The target was a DUF523 domain-containing protein with this sequence: MKRSKRILLMAHCILNQNTVIENEARAEGAVKTAANWATEEGFGIIQLPCPEFTFLGINRPPMTYEEYNTPEYRLHCREILQPALHQVDEYCKNDYEISGLLGIQGSPSCDPSYGRGVFMEELISMFAEKGINLKKLWYLPNASKPEFNGDVHFL

The starting design was a helical minibinder of 92 residues: NSNLIIYLFYLLGQQIRQEVAEISEELDFSKEQRQAATQAVYDMVEEGDEDLVESRAEETAEEANLTEEQAEAVTEVAIEGIEMEREIKKLQ

Folding the sequences together gives this model.
Amino acid sequence: MKRSKRILLMAHCILNQNTVIENEARAEGAVKTAANWATEEGFGIIQLPCPEFTFLGINRPPMTYEEYNTPEYRLHCREILQPALHQVDEYCKNDYEISGLLGIQGSPSCDPSYGRGVFMEELISMFAEKGINLKKLWYLPNASKPEFNGDVHFL
Amino acid sequence: NSNLIIYLFYLLGQQIRQEVAEISEELDFSKEQRQAATQAVYDMVEEGDEDLVESRAEETAEEANLTEEQAEAVTEVAIEGIEMEREIKKLQ
């Protein structure tokens, strides 16, 4: 079987709801609609680390973009992104496509859209620094909106 | 170039965040009110329909306990954001 050579970067908690703040989980484990869509599209998945979990742990309080927007948290985000960036560099050198980024609408860290979260700001800035083009930005809608739909994307 | 468009939408998002911060200081939004207003403006800009902004702002005001004056200010930020989004899309 031939490899697709197409890579999707995915926010951690889409595949692991155990890391979200209590009472905000949307599934027992992975969000099935997004996970199934990614596999059906033939993407290889890079699951990103959760910046909030790795910075504050499982018992963290909910916090806003403004509260996360500190030099310390931004440095943390860049540090934990290094292993993923190493993989992306290798893929790009070998003509693989980095097809896009799947984030979480309304997240102070992981929103890839207009309300871009701190983690995604750092990720996208690092990609721009390396000249790596993201083709599409998808998002898991916030809880007040329809389920994930891969036909709806920010770009 | 998709990176340019992604960056321009980021700048739009930052402008929205700044404008909501400004009206929040002027009109004494609580932390919770400012968070709700910011997210509501982003949602309205994503929806991109100026005819729906008043009803969306009214929903936000009811849910987050915004005053009438606060809700009107949110509406104004959203309309400006929608207009700017259209200008960015013309560059594609």

The site centred on the target loop Y114, G115 and R116, with helical residues Y65, E66, E67 and E121 and loop residues F154 and L155 also taking part. Binder helices 1 and 2 supplied most of the interface. Binder F9, L12, Y42, V45 and E46, joined by E85 from helix 4, surrounded target Y114, while binder R17 and K31 formed salt bridges with target E121 and E67.

Every structure and binding outcome here was predicted by computation, not measured. Each step was compared with the baseline, the best design up to that point.

Step 1 made the substitutions I5E/Q14M in helix 1, where I5 had grazed target L155 and Q14 had lightly touched target Y65 and E121. In the prediction, the pair seemed to hurt binding, and the starting design remained the baseline. The variant could not be placed reliably on the target, so its contacts offered no explanation. A charge beside a leucine, or a lost polar group near a glutamate, may have been responsible.

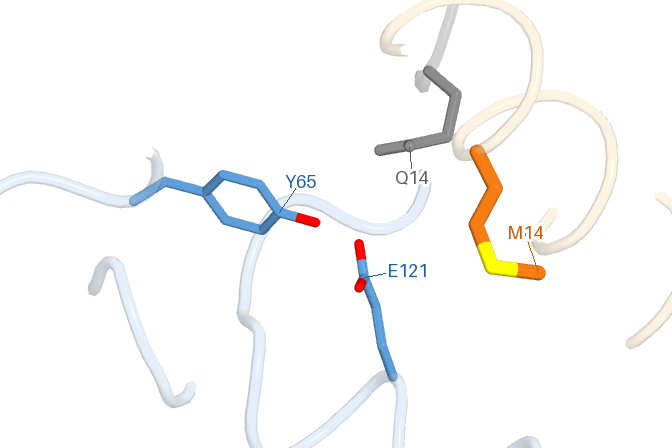
Q14M is shown near target Y65 and E121, with the old side chain gray, the new one orange and target residues blue. Throughout, dashed lines are the polar contacts of just the one model drawn; the discussion ignores those that don't recur across predictions.

Step 2 tried S2V/V45Y. S2, at the start of helix 1, had brushed target N133 and L134, while V45 in helix 2 had rested against target Y114. These substitutions were predicted to strongly disfavor binding and were dropped. No dependable bound arrangement emerged. Tyrosine is much larger than valine and may have crowded target Y114, although its effect was not separated from that of S2V.

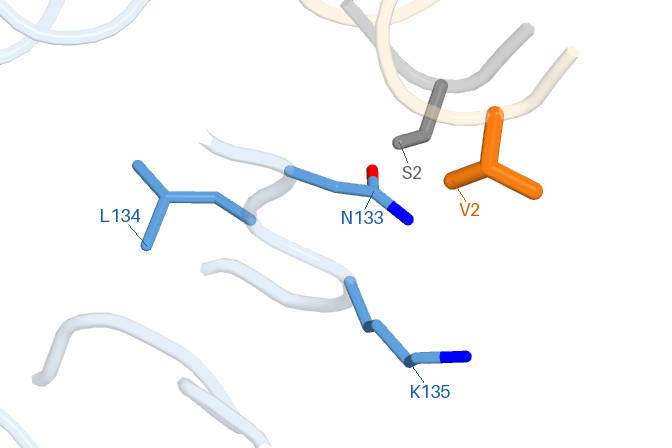
S2V is shown beside target N133, L134 and K135.

Step 3 introduced N3S/R17W in helix 1. N3 had hydrogen-bonded to target N133 and the backbone of I132, and R17 had lain against target Y65 while pairing with E121. The mutant's predicted binding was greatly diminished, and the baseline stood. There was no trustworthy complex to inspect, but tryptophan cannot form a salt bridge and serine has less reach than asparagine, so either could have removed a polar anchor.

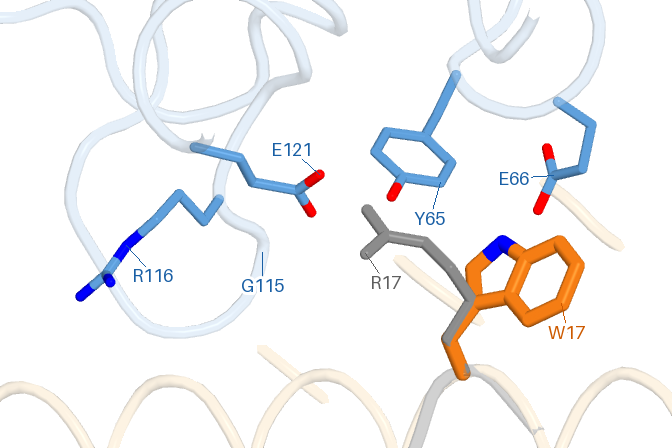
R17W, laid onto the earlier design's pose, is shown with target Y65, E66, G115, R116 and E121.

Step 4 placed Q39N/Y42F in helix 2. Q39 had only skimmed target G106 and N142, whereas Y42 had sat against target Y114 and G115. What the pair did to predicted binding was strengthen it greatly, and this variant became the baseline. Binder N39 hydrogen-bonded to target R116, and F42 contacted target Y114 and R116. Binder Y10 also gained contacts with target Y114, G115 and the backbone of P112. Removing the hydroxyl while keeping the ring may have let the binder settle against this loop, though N39 could share the credit.

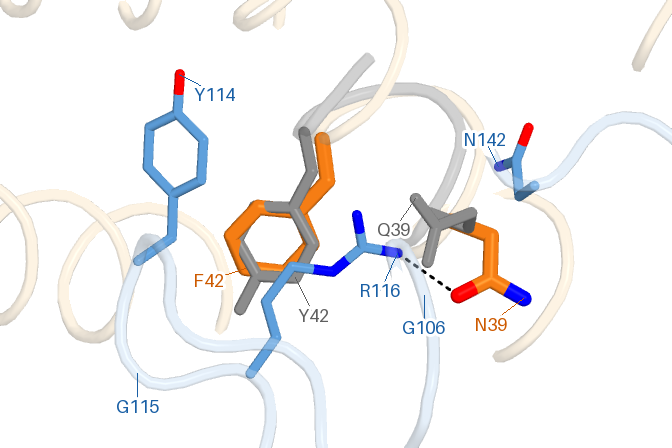
Y42F and Q39N are shown with target G106, Y114, G115, R116 and N142.

Step 5 tested S2N/E46L. In the new baseline, S2 had hydrogen-bonded to the backbone of target L134, and E46 in helix 2 had hydrogen-bonded to target Q105 and Y139 while touching Y114. The pair seemed to help modelled binding, and both substitutions were carried forward. Binder N2 kept the backbone bond and reached target L155, while L46 nestled against target Q105, Y114 and Y139. Binder Q14 gained hydrogen bonds to target Y65 and E121. Burying a charge is costly, so leucine may have suited these aromatic neighbours better than glutamate, despite the hydrogen bonds given up.

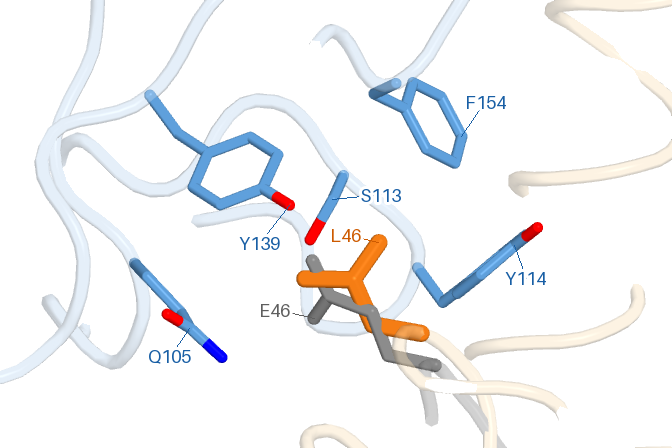
E46L is shown among target Q105, S113, Y114, Y139 and F154.

Step 6 made F42N/L46V. F42 had lain against target Y114 and G115, and L46 against target Q105, Y114 and Y139. This change within the binding region was computed to disfavor binding heavily and was discarded. Both new residues still touched target Y114 and made backbone hydrogen bonds with it, but V46 no longer reached target Q105. The new bonds probably could not repay the loss of nonpolar surface.

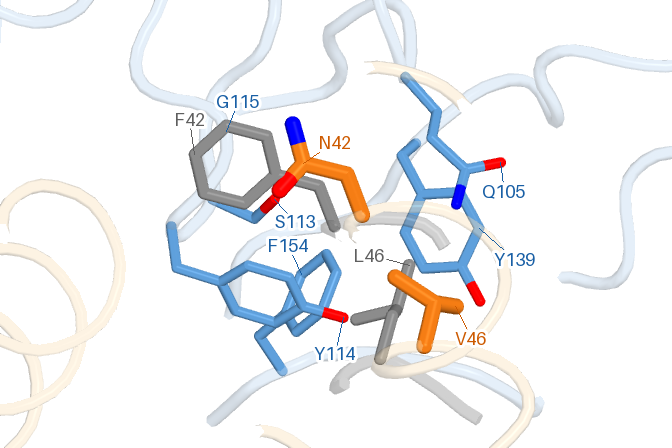
L46V and F42N are shown with target Q105, Y114, G115, Y139 and F154.

Step 7 combined F9Y/T75I. F9 in helix 1 had leaned on target Y114 and F154, while T75 in helix 4 had made no lasting contact with the target. The mutant's predicted binding was roughly preserved, and the baseline was kept. Binder Y9 held the same aromatic partners, and I75 stayed out of the interface. Position 9 apparently had room for a hydroxyl but little use for it.

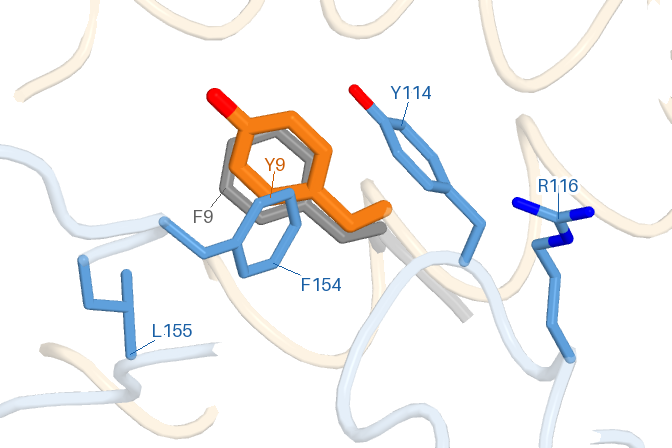
F9Y is shown beside target Y114, R116, F154 and L155.

Step 8 put Y10D/Q14Y into helix 1. Y10 had rested on target E121, and Q14 had hydrogen-bonded to target Y65 and E121. The computed effect was to weaken binding greatly, so neither was kept. Binder D10 formed a salt bridge with target R116, but Y14 found no consistent partner. The bridge may have been outweighed by the lost ring at position 10, the lost hydrogen bonds, or repulsion from target E121.

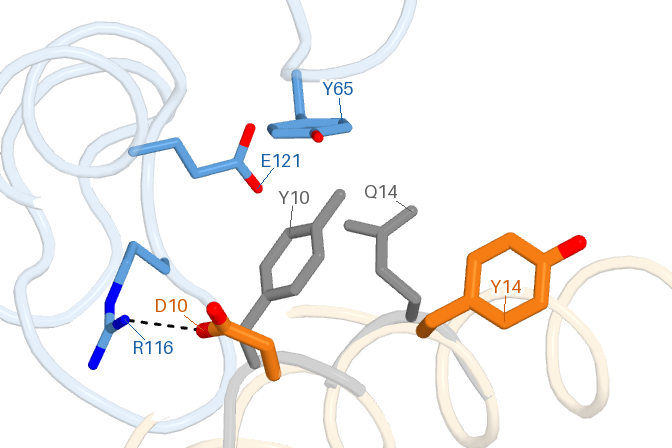
Y10D and Q14Y are shown with target Y65, R116 and E121.

Step 9 tried N2T/F42Y. N2 had bonded to the backbone of target L134 and touched L155, and F42 had contacted target Y114 and G115. The pair seemed to hurt predicted binding badly, and the baseline held. Binder T2 only grazed target L134 and K135, while Y42 kept the phenylalanine's partners. The lost contacts at position 2 could have mattered, as could the cost of returning a hydroxyl to a packed surface.

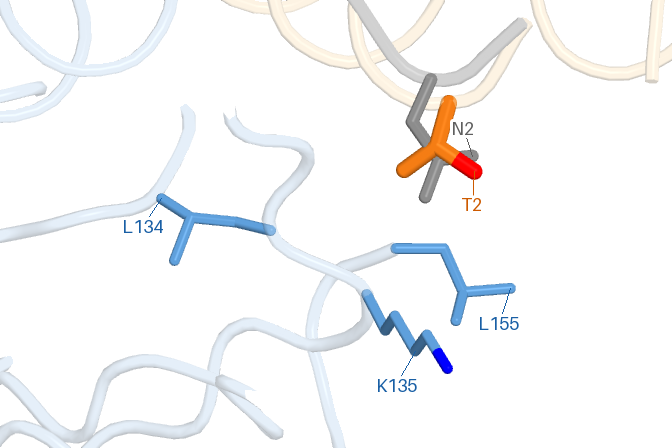
N2T is shown near target L134, K135 and L155.

Step 10 changed the same positions with N2E/F42V, again starting from N2 against target L134 and L155 and F42 against target Y114 and G115. The substitutions were predicted to strongly disfavor binding and were set aside. Binder E2 scarcely reached target N133, V42 touched target Y114 and R116, and binder L46 lost contact with target Q105. A small branched side chain probably covered the loop less fully than a ring, though the new charge may also have contributed.

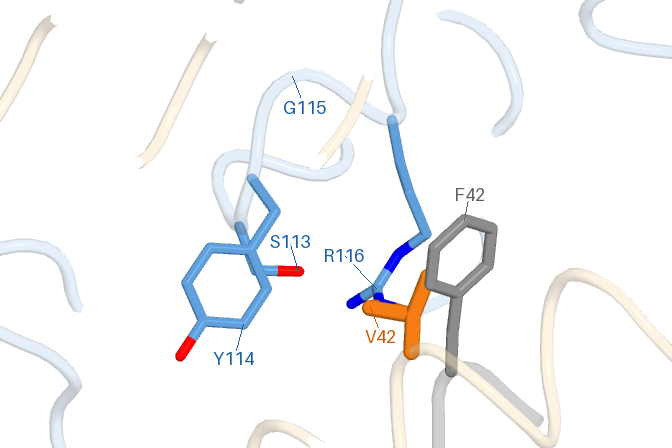
F42V is shown against target S113, Y114, G115 and R116.

Step 11 introduced Y10E/R17M. Y10 had contacted target E121, while R17 had lain along target Y65 and hydrogen-bonded to the backbone of G115. Modelled binding was sharply diminished in this mutant, leaving the baseline unchanged. Its placement on the target was too uncertain to read contacts from. Adding an acid and removing a base plausibly made helix 1 a poor match for the surface bearing target E66 and E121.

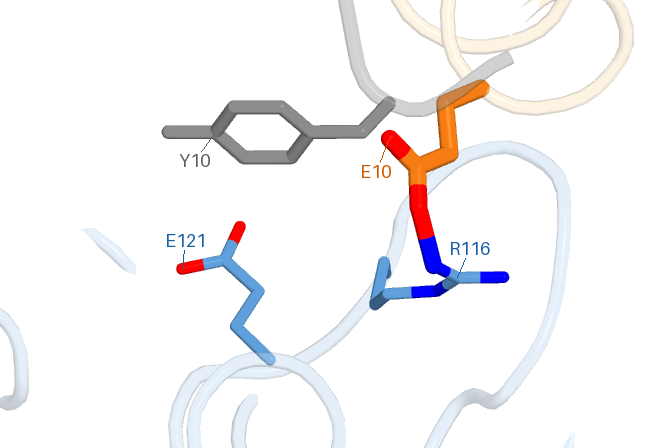
Y10E is shown with target R116 and E121.

Step 12 paired Q14R/F42Y. Q14 had hydrogen-bonded to target Y65 and E121, and F42 had sat on target Y114 and G115. What this did to predicted binding was weaken it, and the pair was dropped. Binder Y42 kept the same neighbours, but R14 made no stable contact, and the salt bridge from binder R34 to target E66 disappeared. An opposite charge nearby evidently did not guarantee arginine a partner, and the hydroxyl at position 42 was again a possible liability.

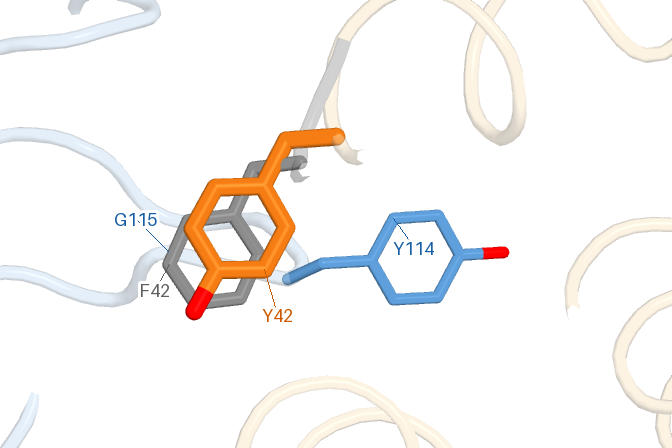
F42Y is shown beside target Y114 and G115.

Step 13 made F42I/L46R. Both old residues had pressed on target Y114, with F42 also meeting target G115 and L46 meeting target Q105 and Y139. In the model, the pair seemed to hurt binding severely, and it was not retained. No convincing bound position was found. Losing the ring while placing a long, charged side chain among the target's tyrosines likely disrupted the central packing.

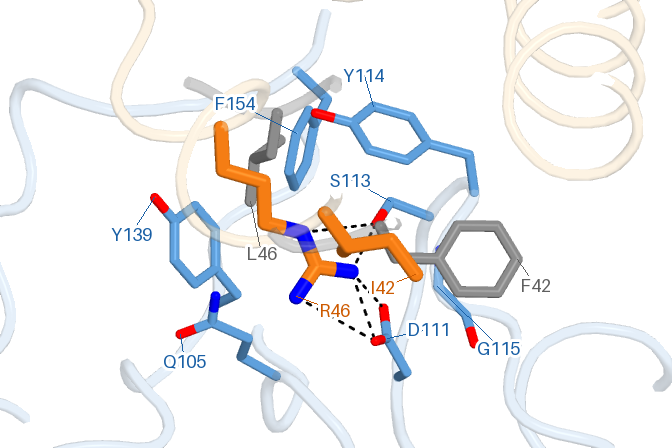
L46R and F42I are shown with target Q105, D111, Y114, G115, Y139 and F154.

Step 14 tested I6W/Y10R in helix 1. I6 had touched target L155 and made a backbone hydrogen bond to R116, and Y10 had rested against target E121. The substitutions disfavored binding in the prediction, and the baseline stayed. Binder W6 spread across target L134, L137 and L155, but R10 merely brushed target R116, and binder N2 lost its hold on target L134 and L155. Tryptophan may have displaced its neighbour, while arginine apparently failed to replace the tyrosine's packing.

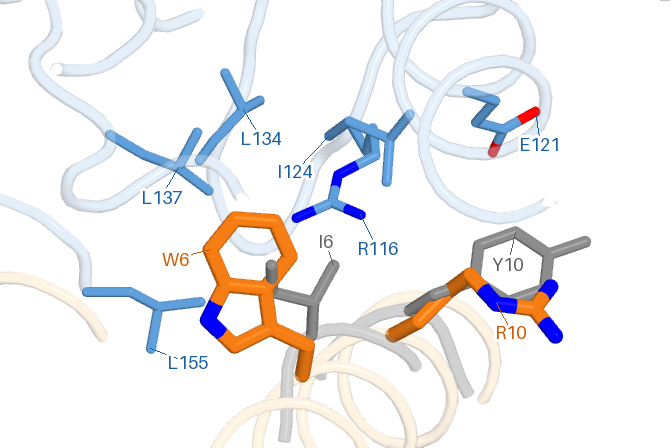
I6W and Y10R are shown with target R116, E121, I124, L134, L137 and L155.

Step 15 tried N39S/F42N in helix 2. In this baseline N39 had only skimmed target G106, while F42 had lain on target Y114 and G115. The mutant's computed binding was much diminished, and it was discarded. Binder S39 had no regular partner, N42 still touched target Y114 and G115, and binder Q14 lost its hydrogen bonds. As in step 6, a small amide seemed a poor substitute for the ring, even with the same residues in reach.

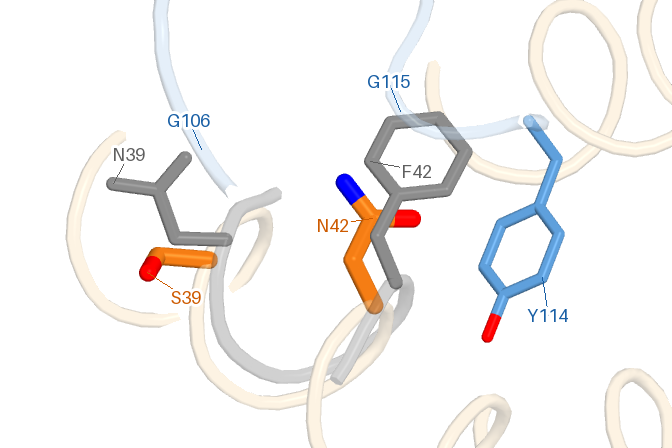
F42N and N39S are shown with target G106, Y114 and G115.

Step 16 combined N2V/K89R. N2 had bonded to the backbone of target L134 and touched L155, and K89 in helix 4 had grazed target Y114. The predicted effect was to strengthen binding, and the variant became the baseline. Binder R89 hydrogen-bonded to the backbone of target F154, while V2 hardly reached target N133. Binder Y10 gained packing against target Y114 and G115, and R17 a salt bridge to target E66, although binder Q14 lost its hydrogen bonds. Arginine's longer reach offered a plausible explanation, but neither substitution was tested alone.

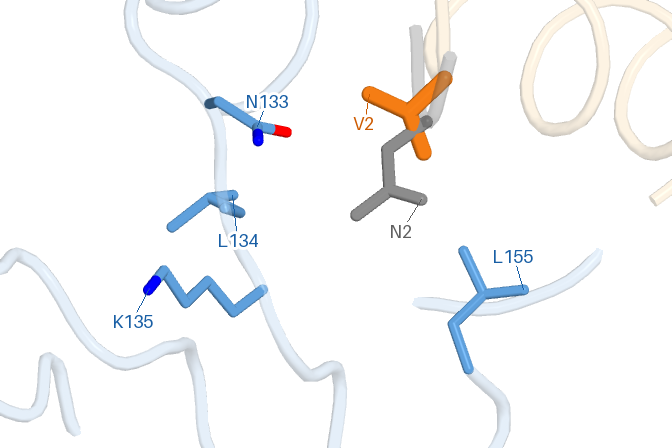
N2V is shown near target N133, L134, K135 and L155.

The best design overall came from step 16 and differed from the start by S2V/Q39N/Y42F/E46L/K89R. It was predicted to bind far better than the start, with a confidently modelled interface. Its sequence was: NVNLIIYLFYLLGQQIRQEVAEISEELDFSKEQRQAATNAVFDMVLEGDEDLVESRAEETAEEANLTEEQAEAVTEVAIEGIEMEREIRKLQ

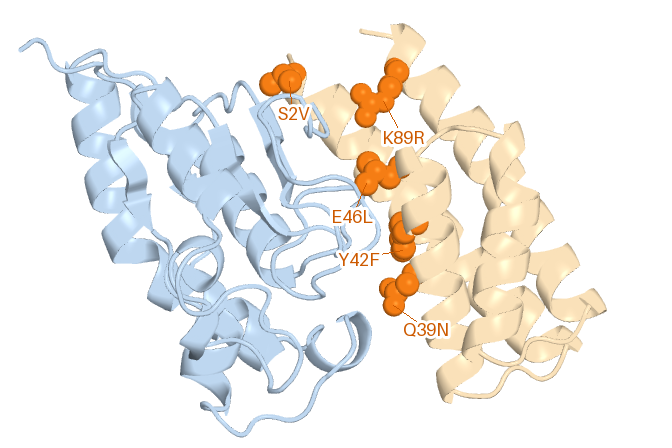
The final complex is shown with the target pale blue, the binder pale orange and the side chains that differ from the start as orange spheres.

Taken together, the predictions favored a binder that enclosed target Y114 in mostly nonpolar side chains: an aromatic ring at position 9, leucine at 12, phenylalanine at 42, valine at 45 and leucine at 46, with binder E85 adding a hydrogen bond. Every variant that replaced binder F42 or Y10 fared worse, although each carried a second substitution. Around this core, the favored design set I6 against target L155 and matched charges, with R17 to target E66, K31 to target E67 and D43 to target R116, while R89 reached the backbone of target F154.

The predictions argued against smaller or more polar residues at binder position 42, a charge at 10, and loss of arginine at 17 or glutamine at 14. On thinner evidence, they also disfavored a bulky ring at 45 and a charge at 46. An added hydrogen bond or salt bridge did not rescue predicted binding when the ring at position 10 or 42 was given up.